# Editing a nanobody against a DNA polymerase beta subunit

The starting design was a nanobody modelled against the DNA polymerase beta subunit from Desulfobacterales, with CDR2 lying on a helix and CDR3 across an acidic patch.

Target sequence: MNISQKNLATYRETARKKENAAKEQIQYRYKKAWKTAYNLSKILKEEFHVTETFVFGSLGYLRPELFHMHSDIDIAVRGLDHKKYYSAVARLMDCDFEVDLIMMDFASNKLRQRIEKEGILL

Starting nanobody: DVQLVESGGGVVQPGGSLRLSCVASGYTVSKFTMGWYRQAPGKEREKVAHIFTDGVTLYADSAKGRFTISRDESKNTVYLQMNSLRPEDTAAYYCRARDERDNPKYWGQGTLVTVSS

Co-folded model of the target and the binder:
Amino acid sequence: MNISQKNLATYRETARKKENAAKEQIQYRYKKAWKTAYNLSKILKEEFHVTETFVFGSLGYLRPELFHMHSDIDIAVRGLDHKKYYSAVARLMDCDFEVDLIMMDFASNKLRQRIEKEGILL
Amino acid sequence: DVQLVESGGGVVQPGGSLRLSCVASGYTVSKFTMGWYRQAPGKEREKVAHIFTDGVTLYADSAKGRFTISRDESKNTVYLQMNSLRPEDTAAYYCRARDERDNPKYWGQGTLVTVSS
Repeated sequence: MNISQKNLATYRETARKKENAAKEQIQYRYKKAWKTAYNLSKILKEEFHVTETFVFGSLGYLRPELFHMHSDIDIAVRGLDHKKYYSAVARLMDCDFEVDLIMMDFASNKLRQRIEKEGILL
Repeated sequence: DVQLVESGGGVVQPGGSLRLSCVASGYTVSKFTMGWYRQAPGKEREKVAHIFTDGVTLYADSAKGRFTISRDESKNTVYLQMNSLRPEDTAAYYCRARDERDNPKYWGQGTLVTVSS
């Protein structure tokens, strides 16, 4: 079945508009994710007395093109009492993003080195 | 090579129950933090329940008292038992696995739950 030149042009225009709208939504979500990450870091420092907070993963690479609508906020910490880990996770669930919390002391050497090299200290 | 396949979704009346299953292959479910998430059409994905490697569970406020996450290591399966279902529970439900040590993340394809009369 052959699509006419006019119908094909219409499909391409519609696809371009949808793609641009999706990119704008992702950029907005990316900015919102950073605001959220700063707030969560404050909570971790003030309520759980962590000493360092890193943002890593797709948000922390500082590459908006790697961030998408399903991206999590990946946070790593030092100074969290391991007995309070689940309380911290539960506290961080009270936001619009899925937050993955990593204790640096329990991470693999490979992950720890990646976070120290590429993560953003808050 | 980690694959997660959800099943058990369907259409149910308000007040009804469903049990969702997430069968993992390529890895052992007890070595991951496993979770259930959901996304209704036009809405952002939201957290439902987590089960950690040591068996500790956490629930979103919307799920507490109604939903139970569990796992069966012999079947390499994680379950979400959903009771007292409401129309607002209508969503695609997704299983997620995360290795806390190396932080790779894996998602299933989803199973649809519709709660309507």

Numbering ran sequentially along each chain, and residues belong to the nanobody unless marked as the target's. In CDR2, F52, D54, V56 and L58 covered target Y86, V89, A90 and M93. In CDR3, R96, R98 and K105 formed salt bridges among target D72, D74 and D100. Framework residues Y37 and K47 met target E98, while E44 paired with target R29. All structures and changes in binding described here were predicted, and none was measured. Each design was made from the incumbent, the best design up to that point.

## D54→Y, L58→R and R101→S

D54 had hydrogen-bonded to target Y86, L58 had covered target V89, A90 and M93, and R101 had shared a backbone hydrogen bond with target S108. The design scored below the incumbent. It could not be placed reliably, but arginine probably suited the nonpolar helix face poorly.

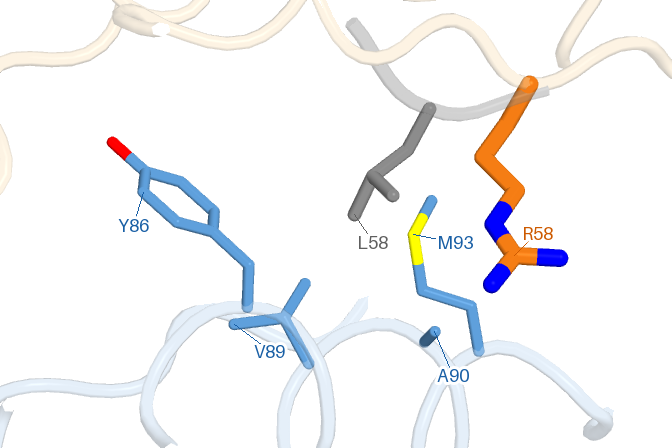
L58→R beside target Y86, V89, A90 and M93, with the old side chain gray, the new one orange and target residues blue. Each close-up shows one of several predicted models, with close polar atoms joined by dashes; the text follows the consensus of the predictions, so the two can differ.

## D54→T, V56→I and R96→K

D54 and V56 had rested against target Y86, and R96 had bridged target D72 and D100. The edits were predicted to be neutral, and the incumbent stayed. The replacements preserved those contacts and K96 also reached target E98, a gain perhaps offset by K47 losing its hydrogen bonds to the target backbone.

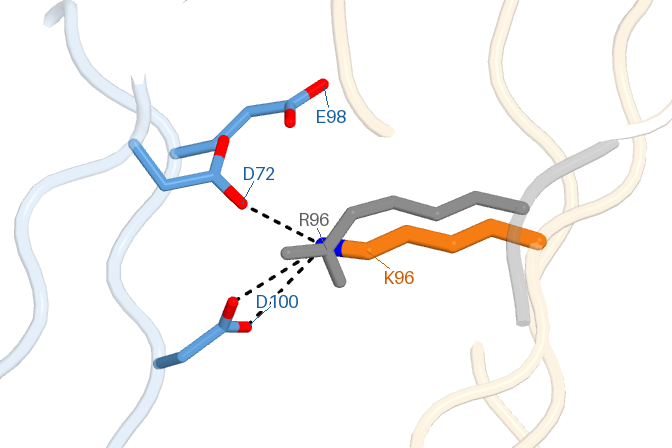
R96→K beside target D72, E98 and D100.

## F52→L, R101→Y and N103→S

F52 had contacted target Y86 and V89, R101 had met target S108, and N103 had hydrogen-bonded to target D74 while lying against target I102. Predicted affinity fell. No dependable pose emerged, though the smaller side chains at 52 and 103 may have left gaps.

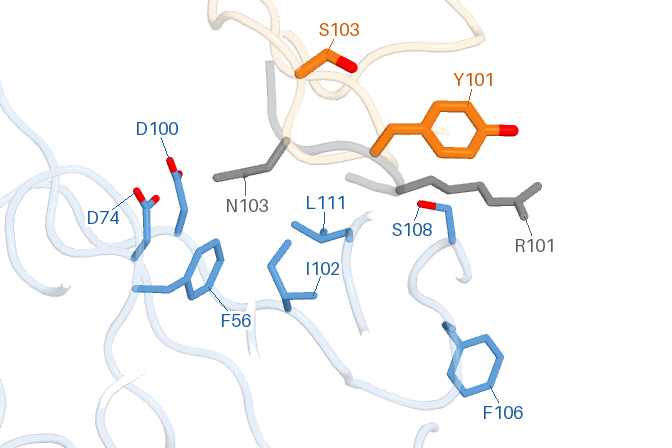
R101→Y and N103→S, laid onto the incumbent's pose, near target D74, I102 and S108.

## F52→D, D54→N and N103→S

F52 and D54 had both leaned on target Y86, while N103 had engaged target D74 and I102. The result was a predicted loss. The pose was uncertain, but exchanging an aromatic ring for a carboxylate plausibly cost hydrophobic contact with the helix.

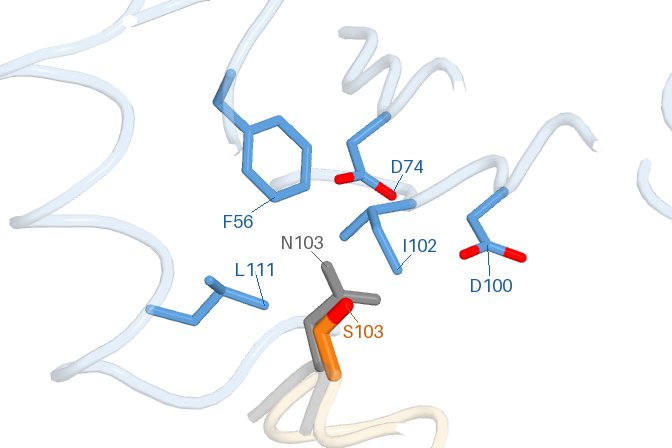
N103→S near target F56, D74 and I102.

## D54→V and L58→R

D54 had bonded to target Y86, and L58 had lain along the same helix. These edits were expected to hurt binding. No reliable contacts could be read, but valine cannot hydrogen-bond through its side chain, and arginine again brought charge to a nonpolar site.

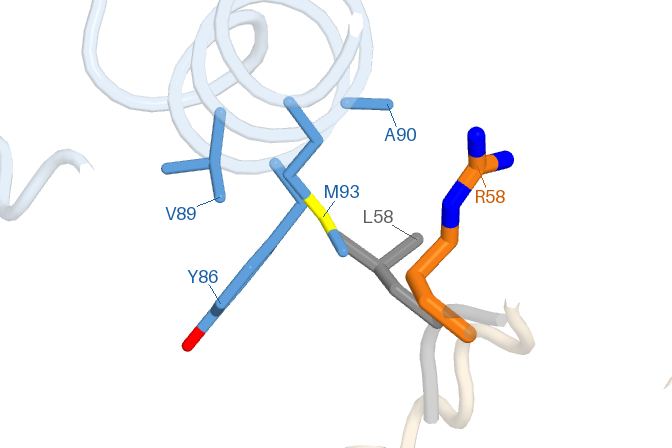
L58→R against target V89, A90 and M93.

## F52→W, L58→G and R101→S

F52 and L58 had shared target V89, and R101 had held the backbone of target S108. The combination was predicted to be deleterious. Its placement was unresolved; glycine would remove leucine's packing, while tryptophan may have crowded the helix.

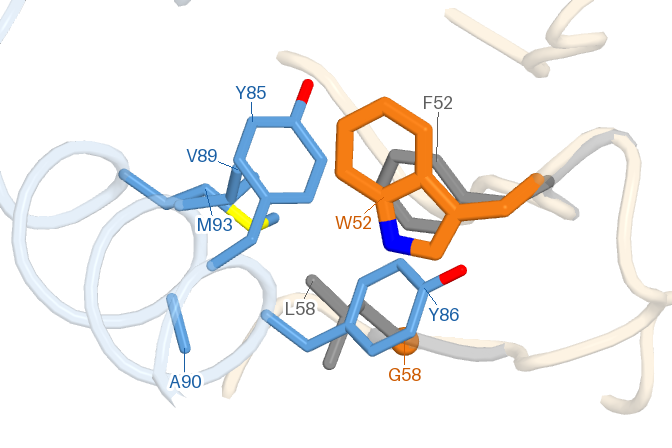
F52→W and L58→G, laid onto the incumbent's pose, near target Y86, V89 and M93.

## D54→N, D102→T and N103→E

The old residues had hydrogen-bonded to target Y86, S108 and D74, respectively. This design scored above the incumbent and replaced it. N54 kept its bond, whereas T102 only grazed the target. E103 lay against target F56, Y61 and L111, hydrogen-bonding to that tyrosine and forming a salt bridge with target R114. These contacts may explain the gain, although no edit was isolated.

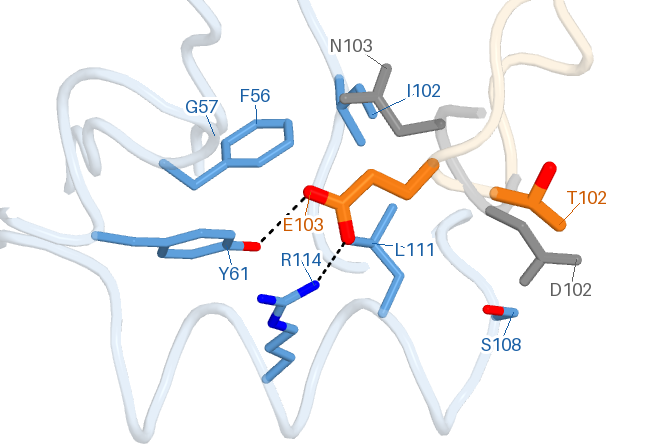
N103→E and D102→T among target F56, Y61, S108, L111 and R114.

## R98→V, E103→Q and K105→N

R98 and K105 had paired with the target's aspartates, and E103 with target R114. Predicted affinity fell sharply. No trustworthy complex was obtained, but stripping positive charge from opposite the acidic patch was a likely cause.

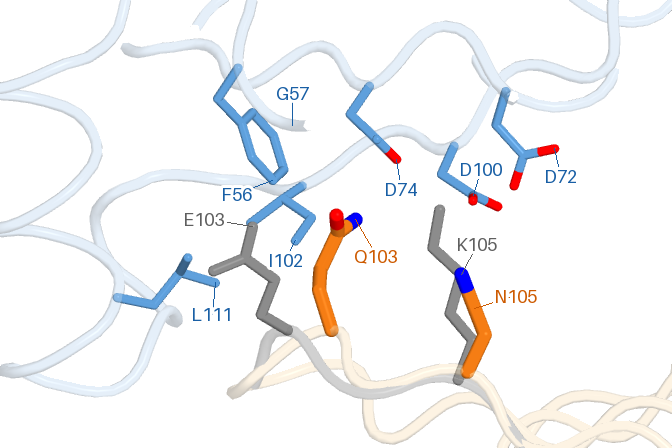
E103→Q and K105→N, laid onto the incumbent's pose, near target D72, D74 and D100.

## T33→V and R101→Q

T33, in CDR1, had made no lasting contact, and R101 had bonded to target S108 through its backbone. The pair was predicted to be beneficial and was carried forward. V33 likewise found no steady partner, but Q101 hydrogen-bonded to the backbone of target F106 and S108 and nestled against target A107 and L111. A neutral amide may have fitted this loop better, though an indirect contribution from V33 remained possible.

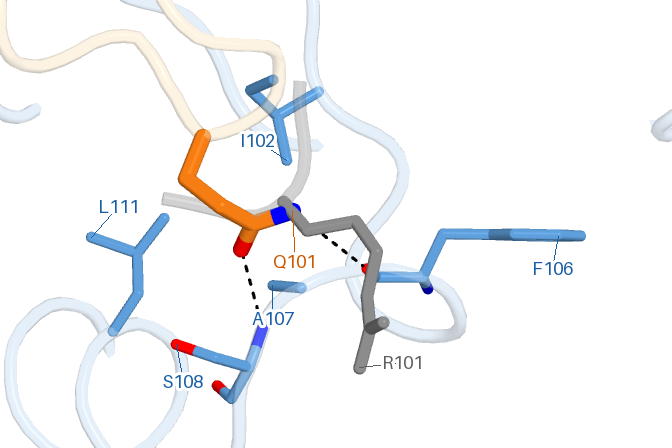
R101→Q beside target F106, A107, S108 and L111.

## L58→W, Y59→M and Q101→V

L58 had covered target Y86, V89 and A90, Y59 had brushed target M93, and Q101 had held the loop around target S108. A large predicted loss followed. The pose was unreliable, but tryptophan may have been too bulky, and valine lacked glutamine's amide.

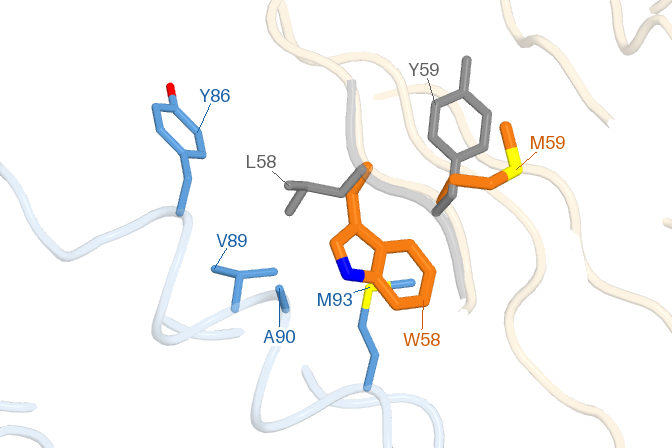
L58→W and Y59→M, laid onto the incumbent's pose, near target V89, A90 and M93.

## T53→P and E103→N

T53 had no stable target partner, while E103 in this incumbent sat near the like charge of target D74. The design scored below the incumbent. N103 settled against target F56 and I102, but Q101 lost some loop contacts. Proline may have strained CDR2, outweighing any relief of repulsion.

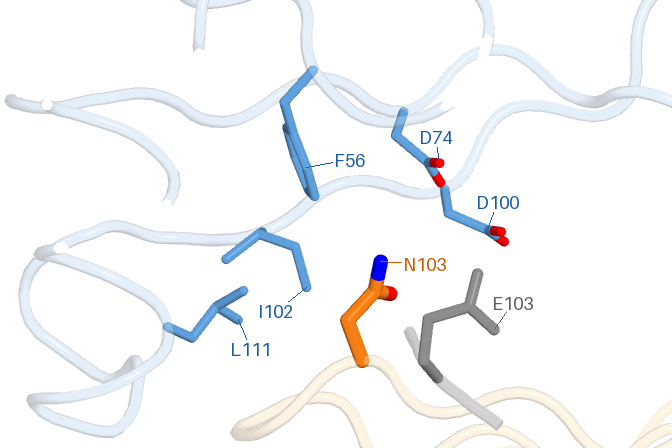
E103→N near target F56, D74 and I102.

## E100→P, E103→N and P104→V

E100 had skimmed target I102, E103 had faced target D74, and P104 had no persistent contact. Predicted affinity rose, and this design became the incumbent. N103 contacted target F56 and I102 and now hydrogen-bonded to target D74, while P100 and V104 added no contacts. Replacing repulsion with a hydrogen bond plausibly helped, but the preceding design shared E103→N, so the accompanying edits mattered, perhaps through loop shape.

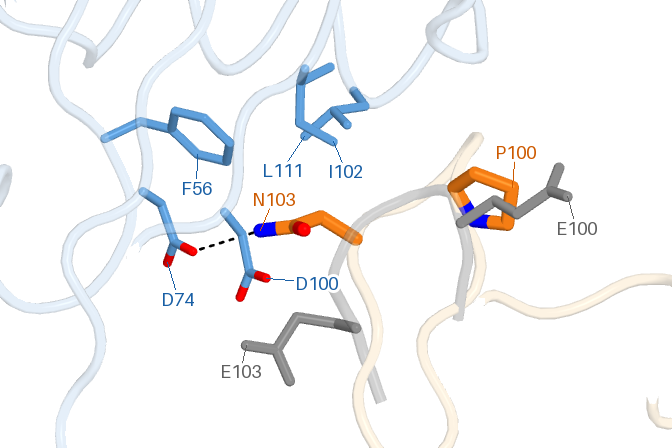
E103→N and E100→P near target F56, D74 and I102.

## V56→D and L58→Y

V56 had rested on target Y86, and L58 on target V89, A90 and M93. The edits were predicted to be strongly deleterious. D56 scarcely reached target Y86, and Y58 retained only target M93. A charge and a large ring apparently fitted this surface less well than aliphatic side chains.

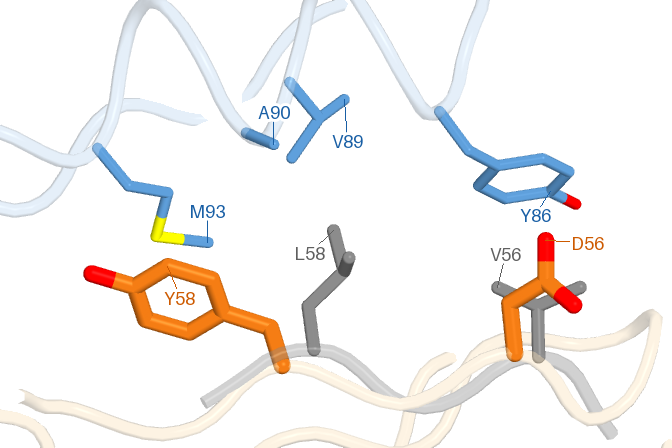
L58→Y and V56→D against target Y86, V89, A90 and M93.

## R98→H, N103→V and K105→N

R98 and K105 had formed salt bridges to the acidic patch, where N103 had bonded to target D74. The design scored far below the incumbent. It had no credible pose, plausibly because mostly neutral histidine and uncharged asparagine could not sustain the salt bridges, nor valine the hydrogen bond.

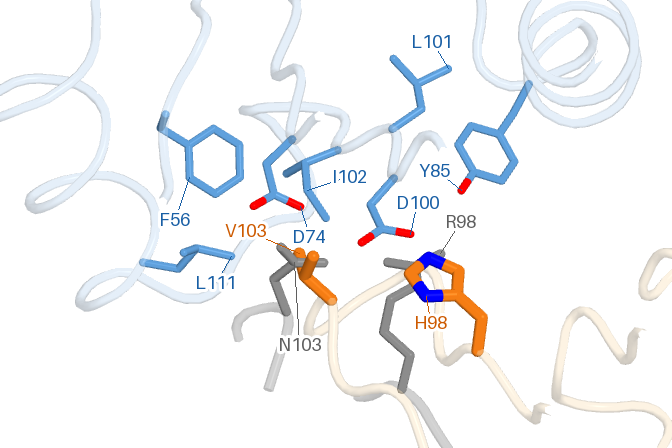
N103→V and R98→H near target F56, D74, D100 and I102.

## Y59→S, R98→K and Q101→Y

Y59 had grazed target M93, R98 had lain against target D100 in a salt bridge, and Q101 had bonded to target S108. These edits were expected to hurt binding greatly. The geometry remained uncertain. Lysine kept the charge, so arginine's reach and flat guanidinium may have mattered, though either other edit could have been responsible.

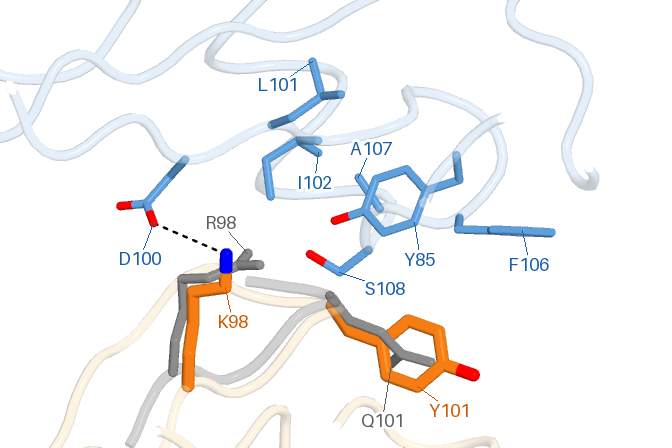
Q101→Y and R98→K near target D100, F106 and S108.

## Y59→F and N103→M

Y59 had lightly met target M93, and N103 had contacted target F56, D74 and I102. The outcome was a predicted loss. M103 spread across target F56, D100, I102 and L111 without bonding to target D74, and Q101 lost its backbone bond to target S108. Broader packing apparently did not compensate for those polar contacts.

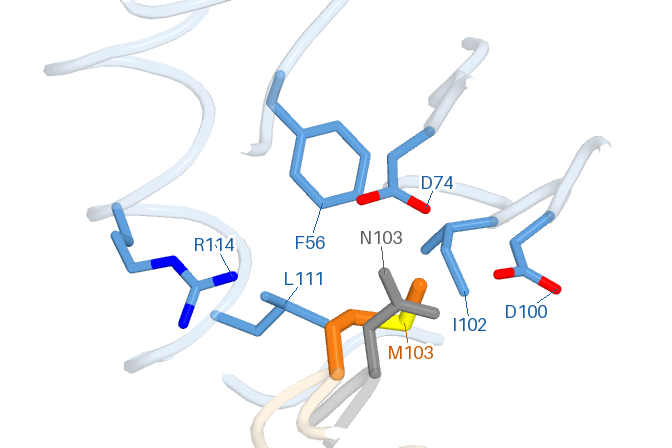
N103→M among target F56, D74, D100, I102 and L111.

## Y59→E and T102→D

Y59 had only marginal contact with target M93, as had T102 with target S108 and L111. Predicted affinity fell steeply. The contacts hardly changed and did not explain this; added negative charge near an acidic surface was one possibility.

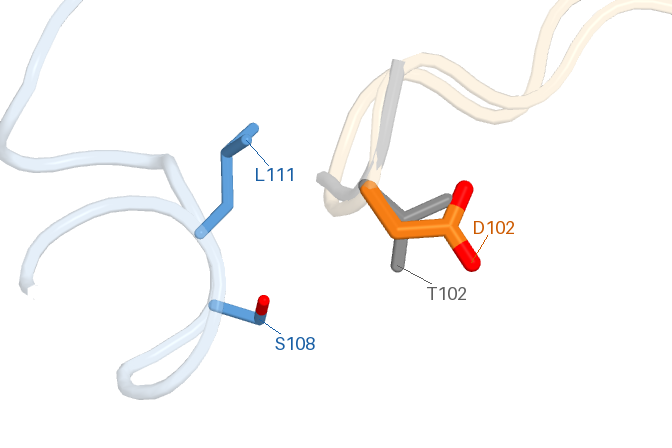
T102→D beside target S108 and L111.

## L58→V and P100→S

L58 had spanned target V89, A90 and M93, and P100 had brushed target I102. The pair was predicted to be deleterious. The shorter V58 no longer reached target V89, while S100 stayed peripheral. Reduced packing or a more flexible CDR3 could have been responsible.

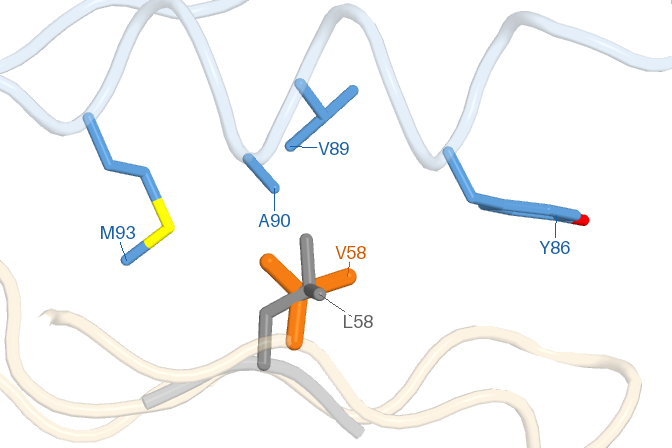
L58→V against target V89, A90 and M93.

## R98→K, P100→K and T102→L

R98 had paired with target D100, P100 had skimmed target I102, and T102 had grazed target S108 and L111. The predicted loss was large, and the incumbent stood. No pose could be trusted. Lysine at 98 again accompanied a steep decline, but losing proline's constraint may also have contributed.

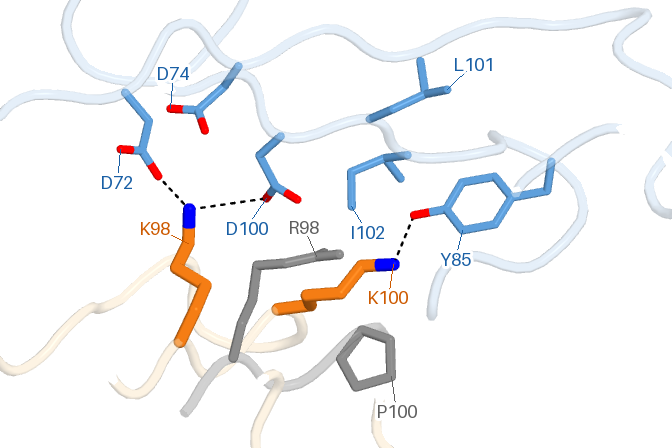
R98→K and P100→K near target D72, D74, D100 and I102.

## The accumulated edits

The best design carried T33→V, D54→N, E100→P, R101→Q, D102→T and P104→V, with position 103 restored to asparagine. It scored far above the starting design, and its interface was predicted with moderate confidence.

Final nanobody: DVQLVESGGGVVQPGGSLRLSCVASGYTVSKFVMGWYRQAPGKEREKVAHIFTNGVTLYADSAKGRFTISRDESKNTVYLQMNSLRPEDTAAYYCRARDPQTNVKYWGQGTLVTVSS

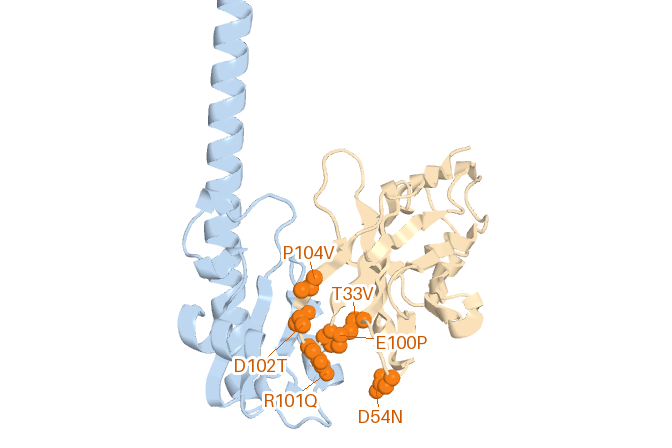
The final complex, with the target pale blue, the nanobody pale orange and side chains that differ from the start as orange spheres.

## What the predictions favored

Because edits always came in groups, preferences at single positions remained inferences. Against the target helix from Y85 to M93, the predictions favored a closely fitted hydrophobic surface: phenylalanine at 52, a branched aliphatic residue at 56 and leucine at 58, with a small polar residue at 54 bonding to target Y86. Every design that made position 58 larger, smaller or charged scored lower.

Against target D72, D74 and D100, they favored positive side chains at 96, 98 and 105. Lysine appeared tolerable at 96, whereas every design replacing R98 fell far behind. Neutral amides suited 101, beside the backbone of target S108, and 103, where asparagine combined packing with a bond to target D74 in the loop containing P100 and V104. Framework Y37, E44 and K47 completed the interface but were never varied.

The predictions argued against removing positive charge opposite the aspartates, adding acids at 59 and 102 together, and trading the hydrogen bond at 103 for hydrophobic bulk.